# Side-chain requirements of an antibody Fv against a Parcubacteria carrier domain

The target is a carrier domain-containing protein from the unclassified Parcubacteria group, possibly a single domain of it.

Target sequence: MEIKNKIKEYLEKETQRKIESETENLIEAGVLDSFSMIKLIAYIESELKIPVKMEDLSPDNFNSIVSISKTIESHGKKR

Starting Fv: VH: QVQLVESGGGVVQPGRSLRLSCASSGFTFSDYAMHWVRQPPGKGLEWVAFISKDGSIKYYSDSVKGRFTISRDNSKNTVYLQMNSLRAEDTALYYCARISYGSSDSDYRDYWGQGTLVTVSS VL: EIVLTQSPSSLSASVQDRVTITCRASQVILLWLAWFQQKPGKAPKLLIYAASKLASGVPSRFRGSGSGTDFTLTISSLQPEDFATYYCQQNLSFRLTFGGGTKVDIK

The heavy chain initially lies against target Arg17 and the stretch from Glu24 to Ala29. The light chain covers target Asp33, Ser34 and Met37, together with Met54 to Asp60. Residues are numbered sequentially along each chain, and the parent sequence is the best design at the time of each trial. All structures and binding effects are model predictions, and experiments might show otherwise.

## Trial 1. Heavy-chain A33N + I99K

For the A33N + I99K variant, we would expect binding to be far weaker than that of the parent sequence. Heavy-chain Ala33 rests against target Glu28 and hydrogen-bonds to it through the backbone, while heavy-chain Ile99 only grazes it. The variant cannot be placed reliably on the target, so contacts cannot explain the loss.

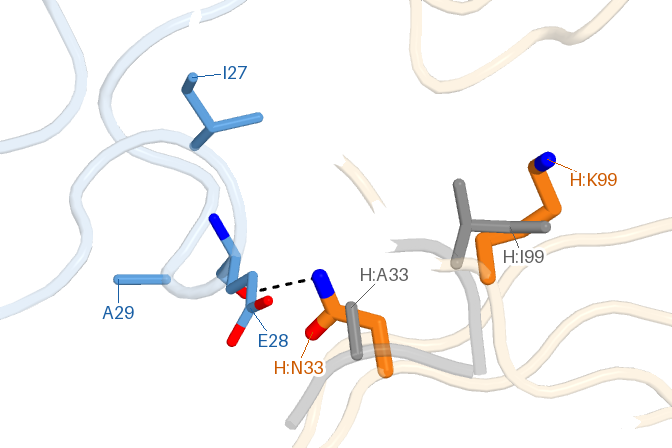
Heavy-chain A33N + I99K near target Ile27, Glu28 and Ala29, with old side chains gray, new ones orange and target residues blue. Throughout, dashed lines are the polar contacts of just the one model drawn; some don't hold up in repeat predictions, and the text doesn't count them.

## Trial 2. Light-chain W32R

Computationally, the W32R variant binds much less favorably than the parent sequence. Light-chain Trp32 lies against target Ile27, Met37, Ser58 and Pro59 and hydrogen-bonds to the Leu57 backbone. Arginine yields no dependable model of the complex, plausibly because a flexible, charged side chain suits this largely nonpolar patch poorly.

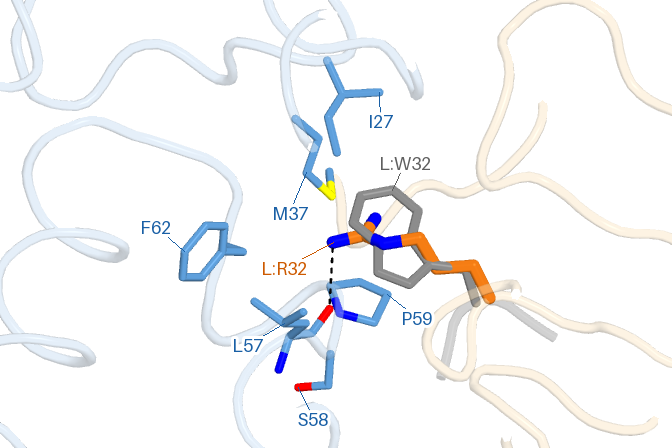
Light-chain W32R among target Ile27, Met37 and Leu57 to Pro59.

## Trial 3. Light-chain W32F + F94P

The predicted affinity of the W32F + F94P variant comes out ahead, and it becomes the parent sequence. Light-chain Phe32 keeps an aromatic ring against target Met37, Ser58 and Pro59 but gives up the hydrogen bond. Light-chain Pro94 touches target Asp33, whereas phenylalanine also reached Ile27, Gly30 and Leu32. These reduced contacts do not explain the gain; proline may stiffen the loop, but neither change is isolated.

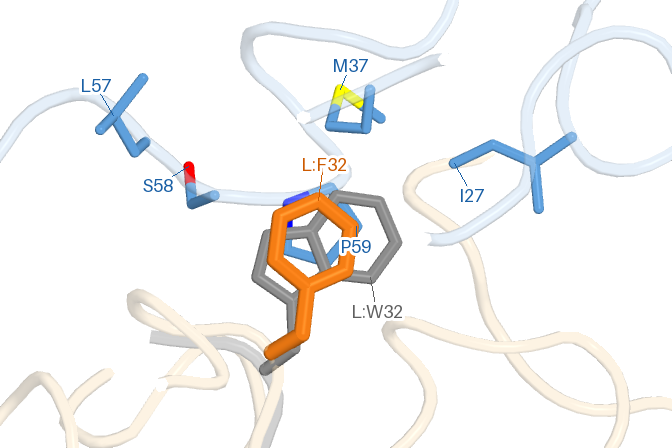
Light-chain W32F beside target Met37, Ser58 and Pro59.

## Trial 4. Heavy-chain S52R + light-chain L30F

With S52R + L30F in place, the target is predicted to be engaged better, and both changes enter the parent sequence. Heavy-chain Arg52 keeps serine's contact with target Ala29, adding a salt bridge to Glu24 and a hydrogen bond to the Lys18 backbone. Light-chain Phe30 extends leucine's contacts with target Met54 and Leu57 to Ile41, apparently covering this hydrophobic surface more fully. Either change could account for the gain.

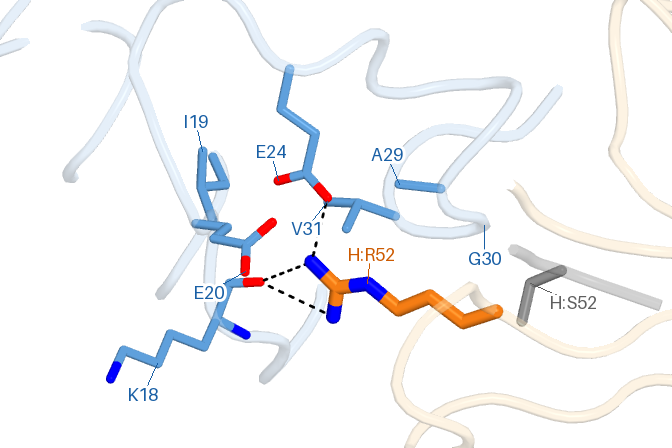
Heavy-chain S52R near target Lys18, Glu24 and Ala29.

## Trial 5. Light-chain F30Q

We would expect F30Q to bind far more weakly than the parent sequence. Light-chain Gln30 still meets target Met54 and Leu57 but loses Ile41. Since this is the only change, the result suggests that a polar amide is a poor substitute for a ring on this nonpolar surface.

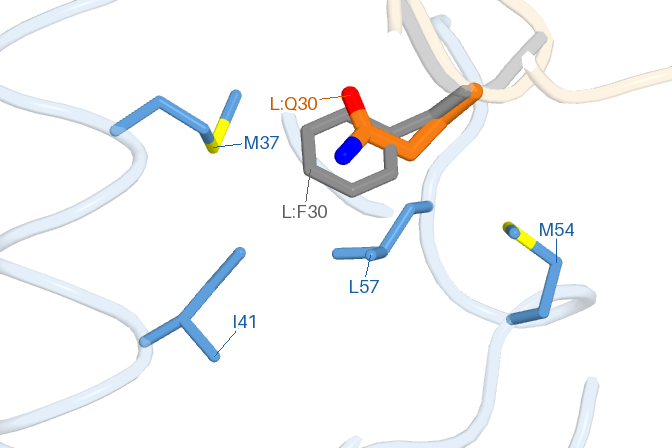
Light-chain F30Q facing target Ile41, Met54 and Leu57.

## Trial 6. Light-chain S93D

In the computation, S93D binds more favorably and is adopted into the parent sequence. Light-chain Ser93 simply rests against target Asp33, whereas aspartate also hydrogen-bonds to the backbone and side chain of Ser34. Light-chain Arg95 gains a salt bridge to target Asp33. These interactions apparently outweigh the repulsion between the neighboring aspartates.

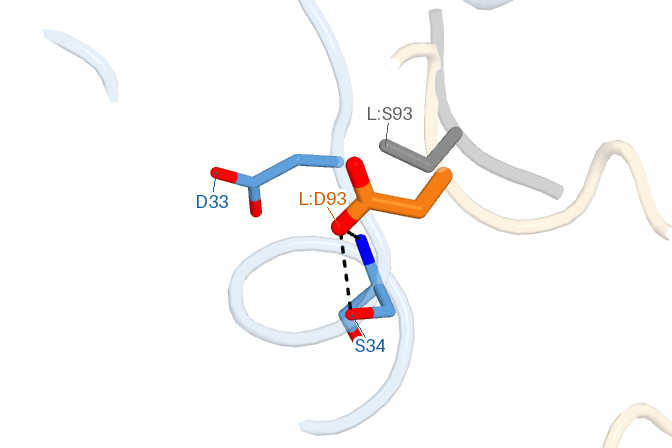
Light-chain S93D beside target Asp33 and Ser34.

## Trial 7. Light-chain F30L + L31Q

The modelled affinity of F30L + L31Q falls behind that of the parent sequence. Light-chain Leu30 retains target Leu57 but loses Ile41 and Met54. Light-chain Gln31 preserves leucine's backbone pairing with target Leu57 and adds a hydrogen bond to the Glu55 backbone. Reduced hydrophobic coverage is a likely cause, although the changes are not separated.

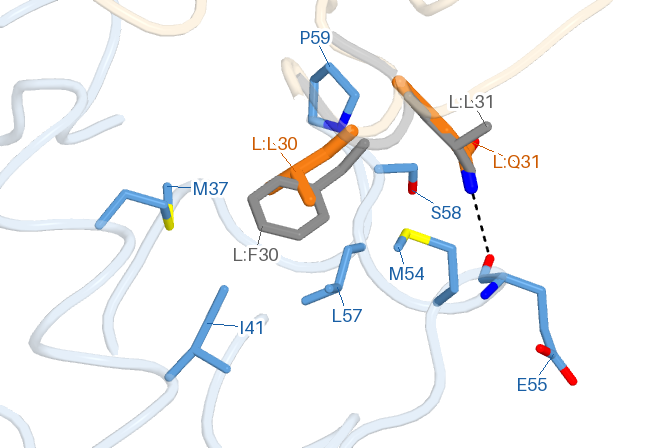
Light-chain F30L + L31Q near target Ile41, Met54, Glu55 and Leu57.

## Trial 8. Light-chain F30L + P94G

With F30L + P94G, predicted engagement is far worse than for the parent sequence. Light-chain Leu30 again loses target Ile41 and Met54. Light-chain Pro94, which in the parent sequence covers target Gly30 and Asp33, gives way to a glycine that scarcely reaches Asp33. The steeper fall than in trial 7 may reflect this lost contact and a looser loop.

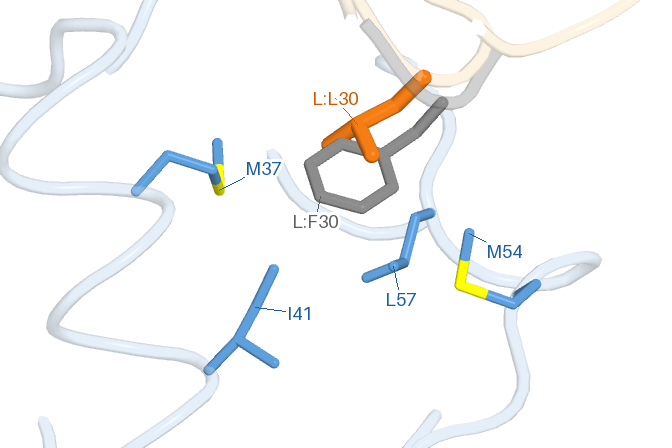
Light-chain F30L against target Ile41, Met54 and Leu57.

## Trial 9. Heavy-chain D54Y + Y101W

For D54Y + Y101W, we would expect binding on par with the parent sequence, which is retained. Heavy-chain Tyr54 replaces a like-charge approach to target Glu20 with packing, but heavy-chain Lys53 loses its salt bridge there. Heavy-chain Trp101 keeps the backbone hydrogen bond to target Glu28 and trades packing against Ile27 and Glu28 for Pro59. Gains and losses may cancel.

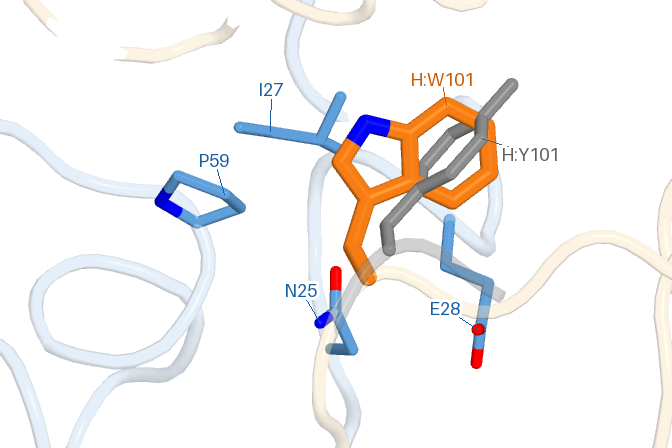
Heavy-chain Y101W near target Ile27, Glu28 and Pro59.

## Trial 10. Light-chain N91Q

Computationally, N91Q binds comparably to the parent sequence and is not adopted. Light-chain Asn91 only brushes target Ile27 and Pro59, and glutamine brushes Ile27 alone. A longer amide seems to matter little at so marginal a contact.

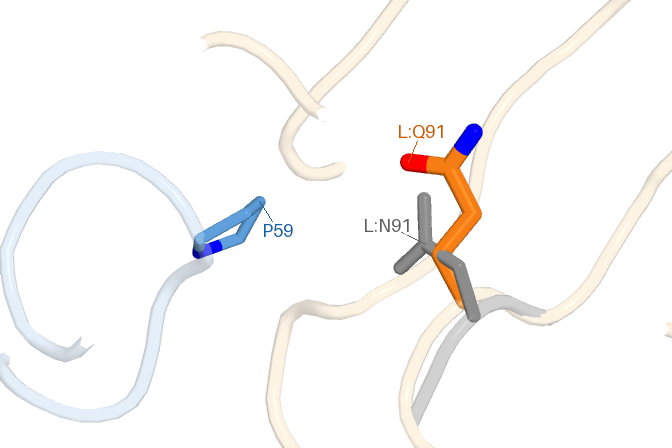
Light-chain N91Q near target Pro59.

## Trial 11. Light-chain L92Y + D93K

The predicted affinity of L92Y + D93K comes out far behind that of the parent sequence. Light-chain Tyr92 meets target Ser34 and Met37, as leucine does. Light-chain Lys93 loses the hydrogen bonds to target Ser34 and forms no salt bridge with Asp33, despite its complementary charge. The lost bonds are a plausible cause, though tyrosine's bulk may contribute.

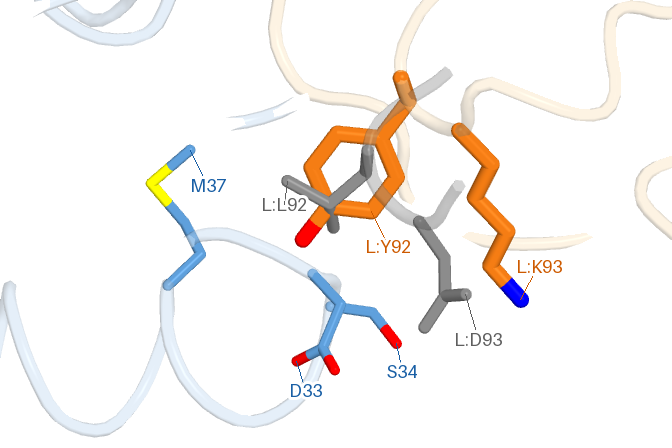
Light-chain L92Y + D93K beside target Asp33, Ser34 and Met37.

## Trial 12. Light-chain L31Y + D93Y

With L31Y + D93Y, the modelled Fv engages the target far less well than the parent sequence does. Light-chain Tyr31 keeps leucine's contacts and adds target Met54. Light-chain Tyr93 lies against target Asp33 and Ser34 without aspartate's hydrogen bonds, and the salt bridge from light-chain Arg95 disappears. Extra packing apparently cannot replace this polar network.

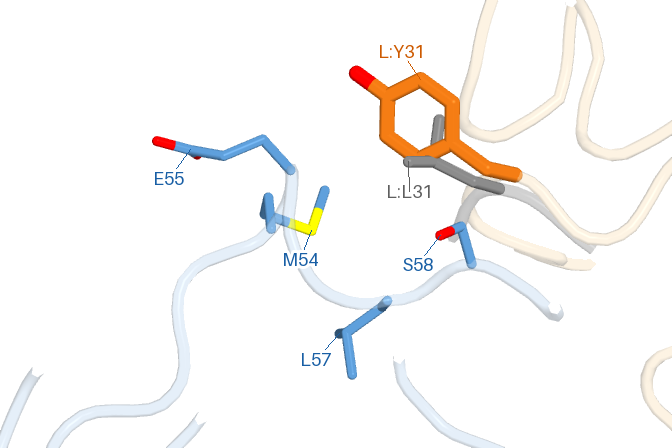
Light-chain L31Y along target Met54, Glu55, Leu57 and Ser58.

## Trial 13. Light-chain F30E + R95G

We would expect F30E + R95G to bind much more weakly than the parent sequence. Light-chain Glu30 loses target Ile41 and sets a charge against Met54 and Leu57. Light-chain Gly95 makes no lasting contact, removing the salt bridge to target Asp33. Both changes are plausibly costly, and their shares are unknown.

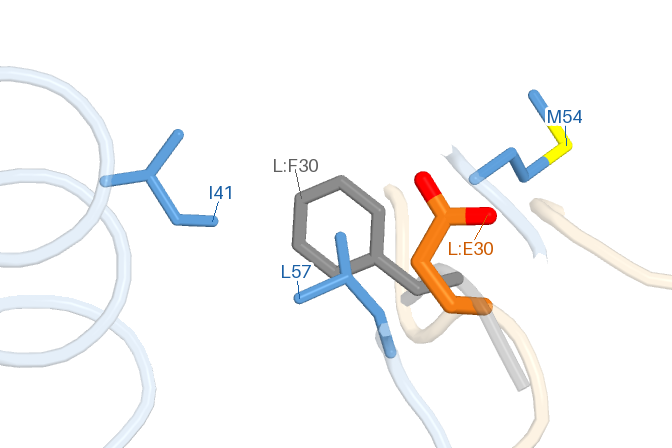
Light-chain F30E facing target Ile41, Met54 and Leu57.

## Trial 14. Heavy-chain R52S + light-chain F32W

In the computation, R52S + F32W binds about as well as the parent sequence, which stays unchanged. Heavy-chain Ser52 gives up the bonds to target Lys18 and Glu24, while light-chain Trp32 recovers its hydrogen bond to the target Leu57 backbone. These reversions may offset each other, or the earlier gains may owe more to light-chain Phe30 and Pro94.

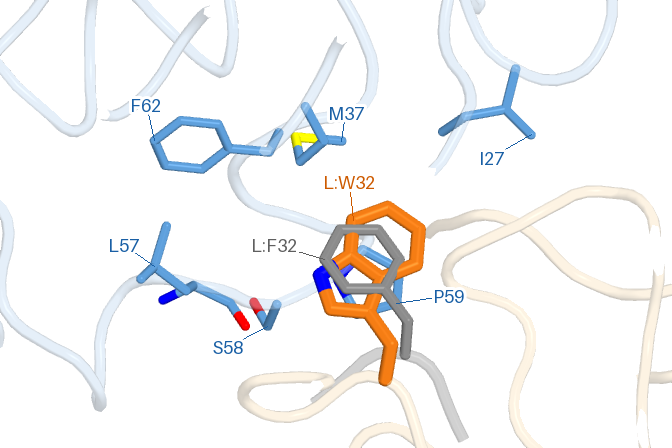
Light-chain F32W among target Ile27, Met37 and Leu57 to Pro59.

## Trial 15. Heavy-chain Y101P + G102S

The predicted affinity of Y101P + G102S comes out even, and the parent sequence is kept. Heavy-chain Pro101 loses tyrosine's backbone hydrogen bond to target Glu28 but touches Ile27, Glu28 and Pro59. Heavy-chain Ser102 replaces glycine's glancing contacts with hydrogen bonds to target Asn25 and the Pro59 backbone, perhaps compensating.

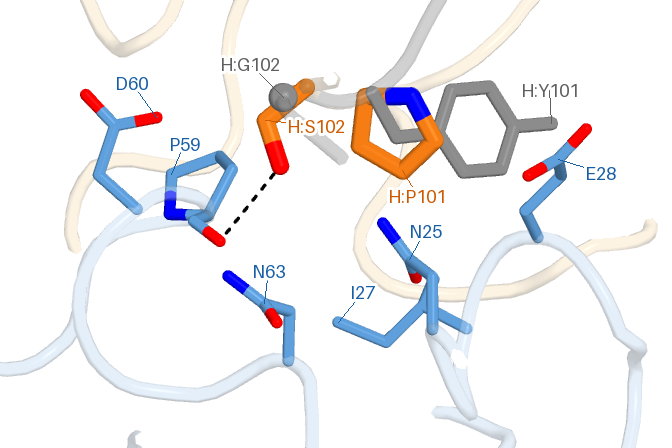
Heavy-chain Y101P + G102S near target Asn25, Ile27, Glu28 and Pro59.

## The resulting design and the target's preferences

The best design, from trial 6, carries heavy-chain S52R and light-chain L30F + W32F + S93D + F94P. Its interface is modelled confidently, and its predicted binding is far stronger than that of the starting Fv.

Final Fv: VH: QVQLVESGGGVVQPGRSLRLSCASSGFTFSDYAMHWVRQPPGKGLEWVAFIRKDGSIKYYSDSVKGRFTISRDNSKNTVYLQMNSLRAEDTALYYCARISYGSSDSDYRDYWGQGTLVTVSS VL: EIVLTQSPSSLSASVQDRVTITCRASQVIFLFLAWFQQKPGKAPKLLIYAASKLASGVPSRFRGSGSGTDFTLTISSLQPEDFATYYCQQNLDPRLTFGGGTKVDIK

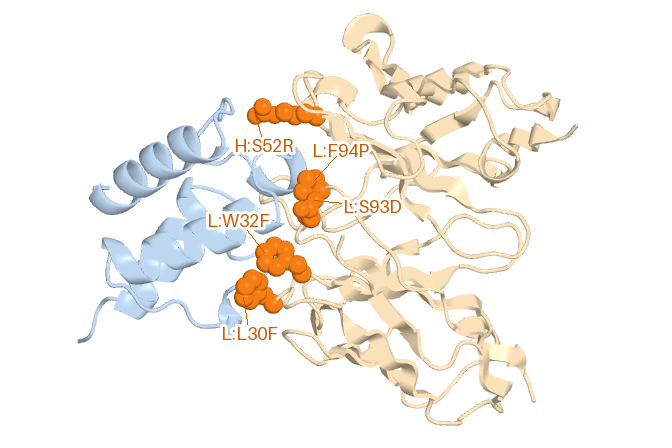
The final complex, with the target pale blue, the binder pale orange and side chains that differ from the start as orange spheres.

The predictions favor two aromatic anchors on the light chain: phenylalanine at position 30, over target Ile41, Met54 and Leu57, and phenylalanine or tryptophan at position 32, against target Met37 and Pro59. Between them, the backbone of light-chain Leu31 pairs with target Leu57. At target Asp33 and Ser34, they favor light-chain Asp93 as a hydrogen-bond acceptor, accompanied by Pro94 and the positive charge of Arg95.

Heavy-chain positions 52, 54, 101 and 102 and light-chain position 91 appear more tolerant, although most were varied only in pairs. The predictions argue against polar or charged replacements for the aromatic anchors and against the heavy-chain A33N + I99K pair. On evidence from paired changes, they also disfavor leucine at light-chain position 30, lysine or tyrosine at 93, and glycine at 94 or 95.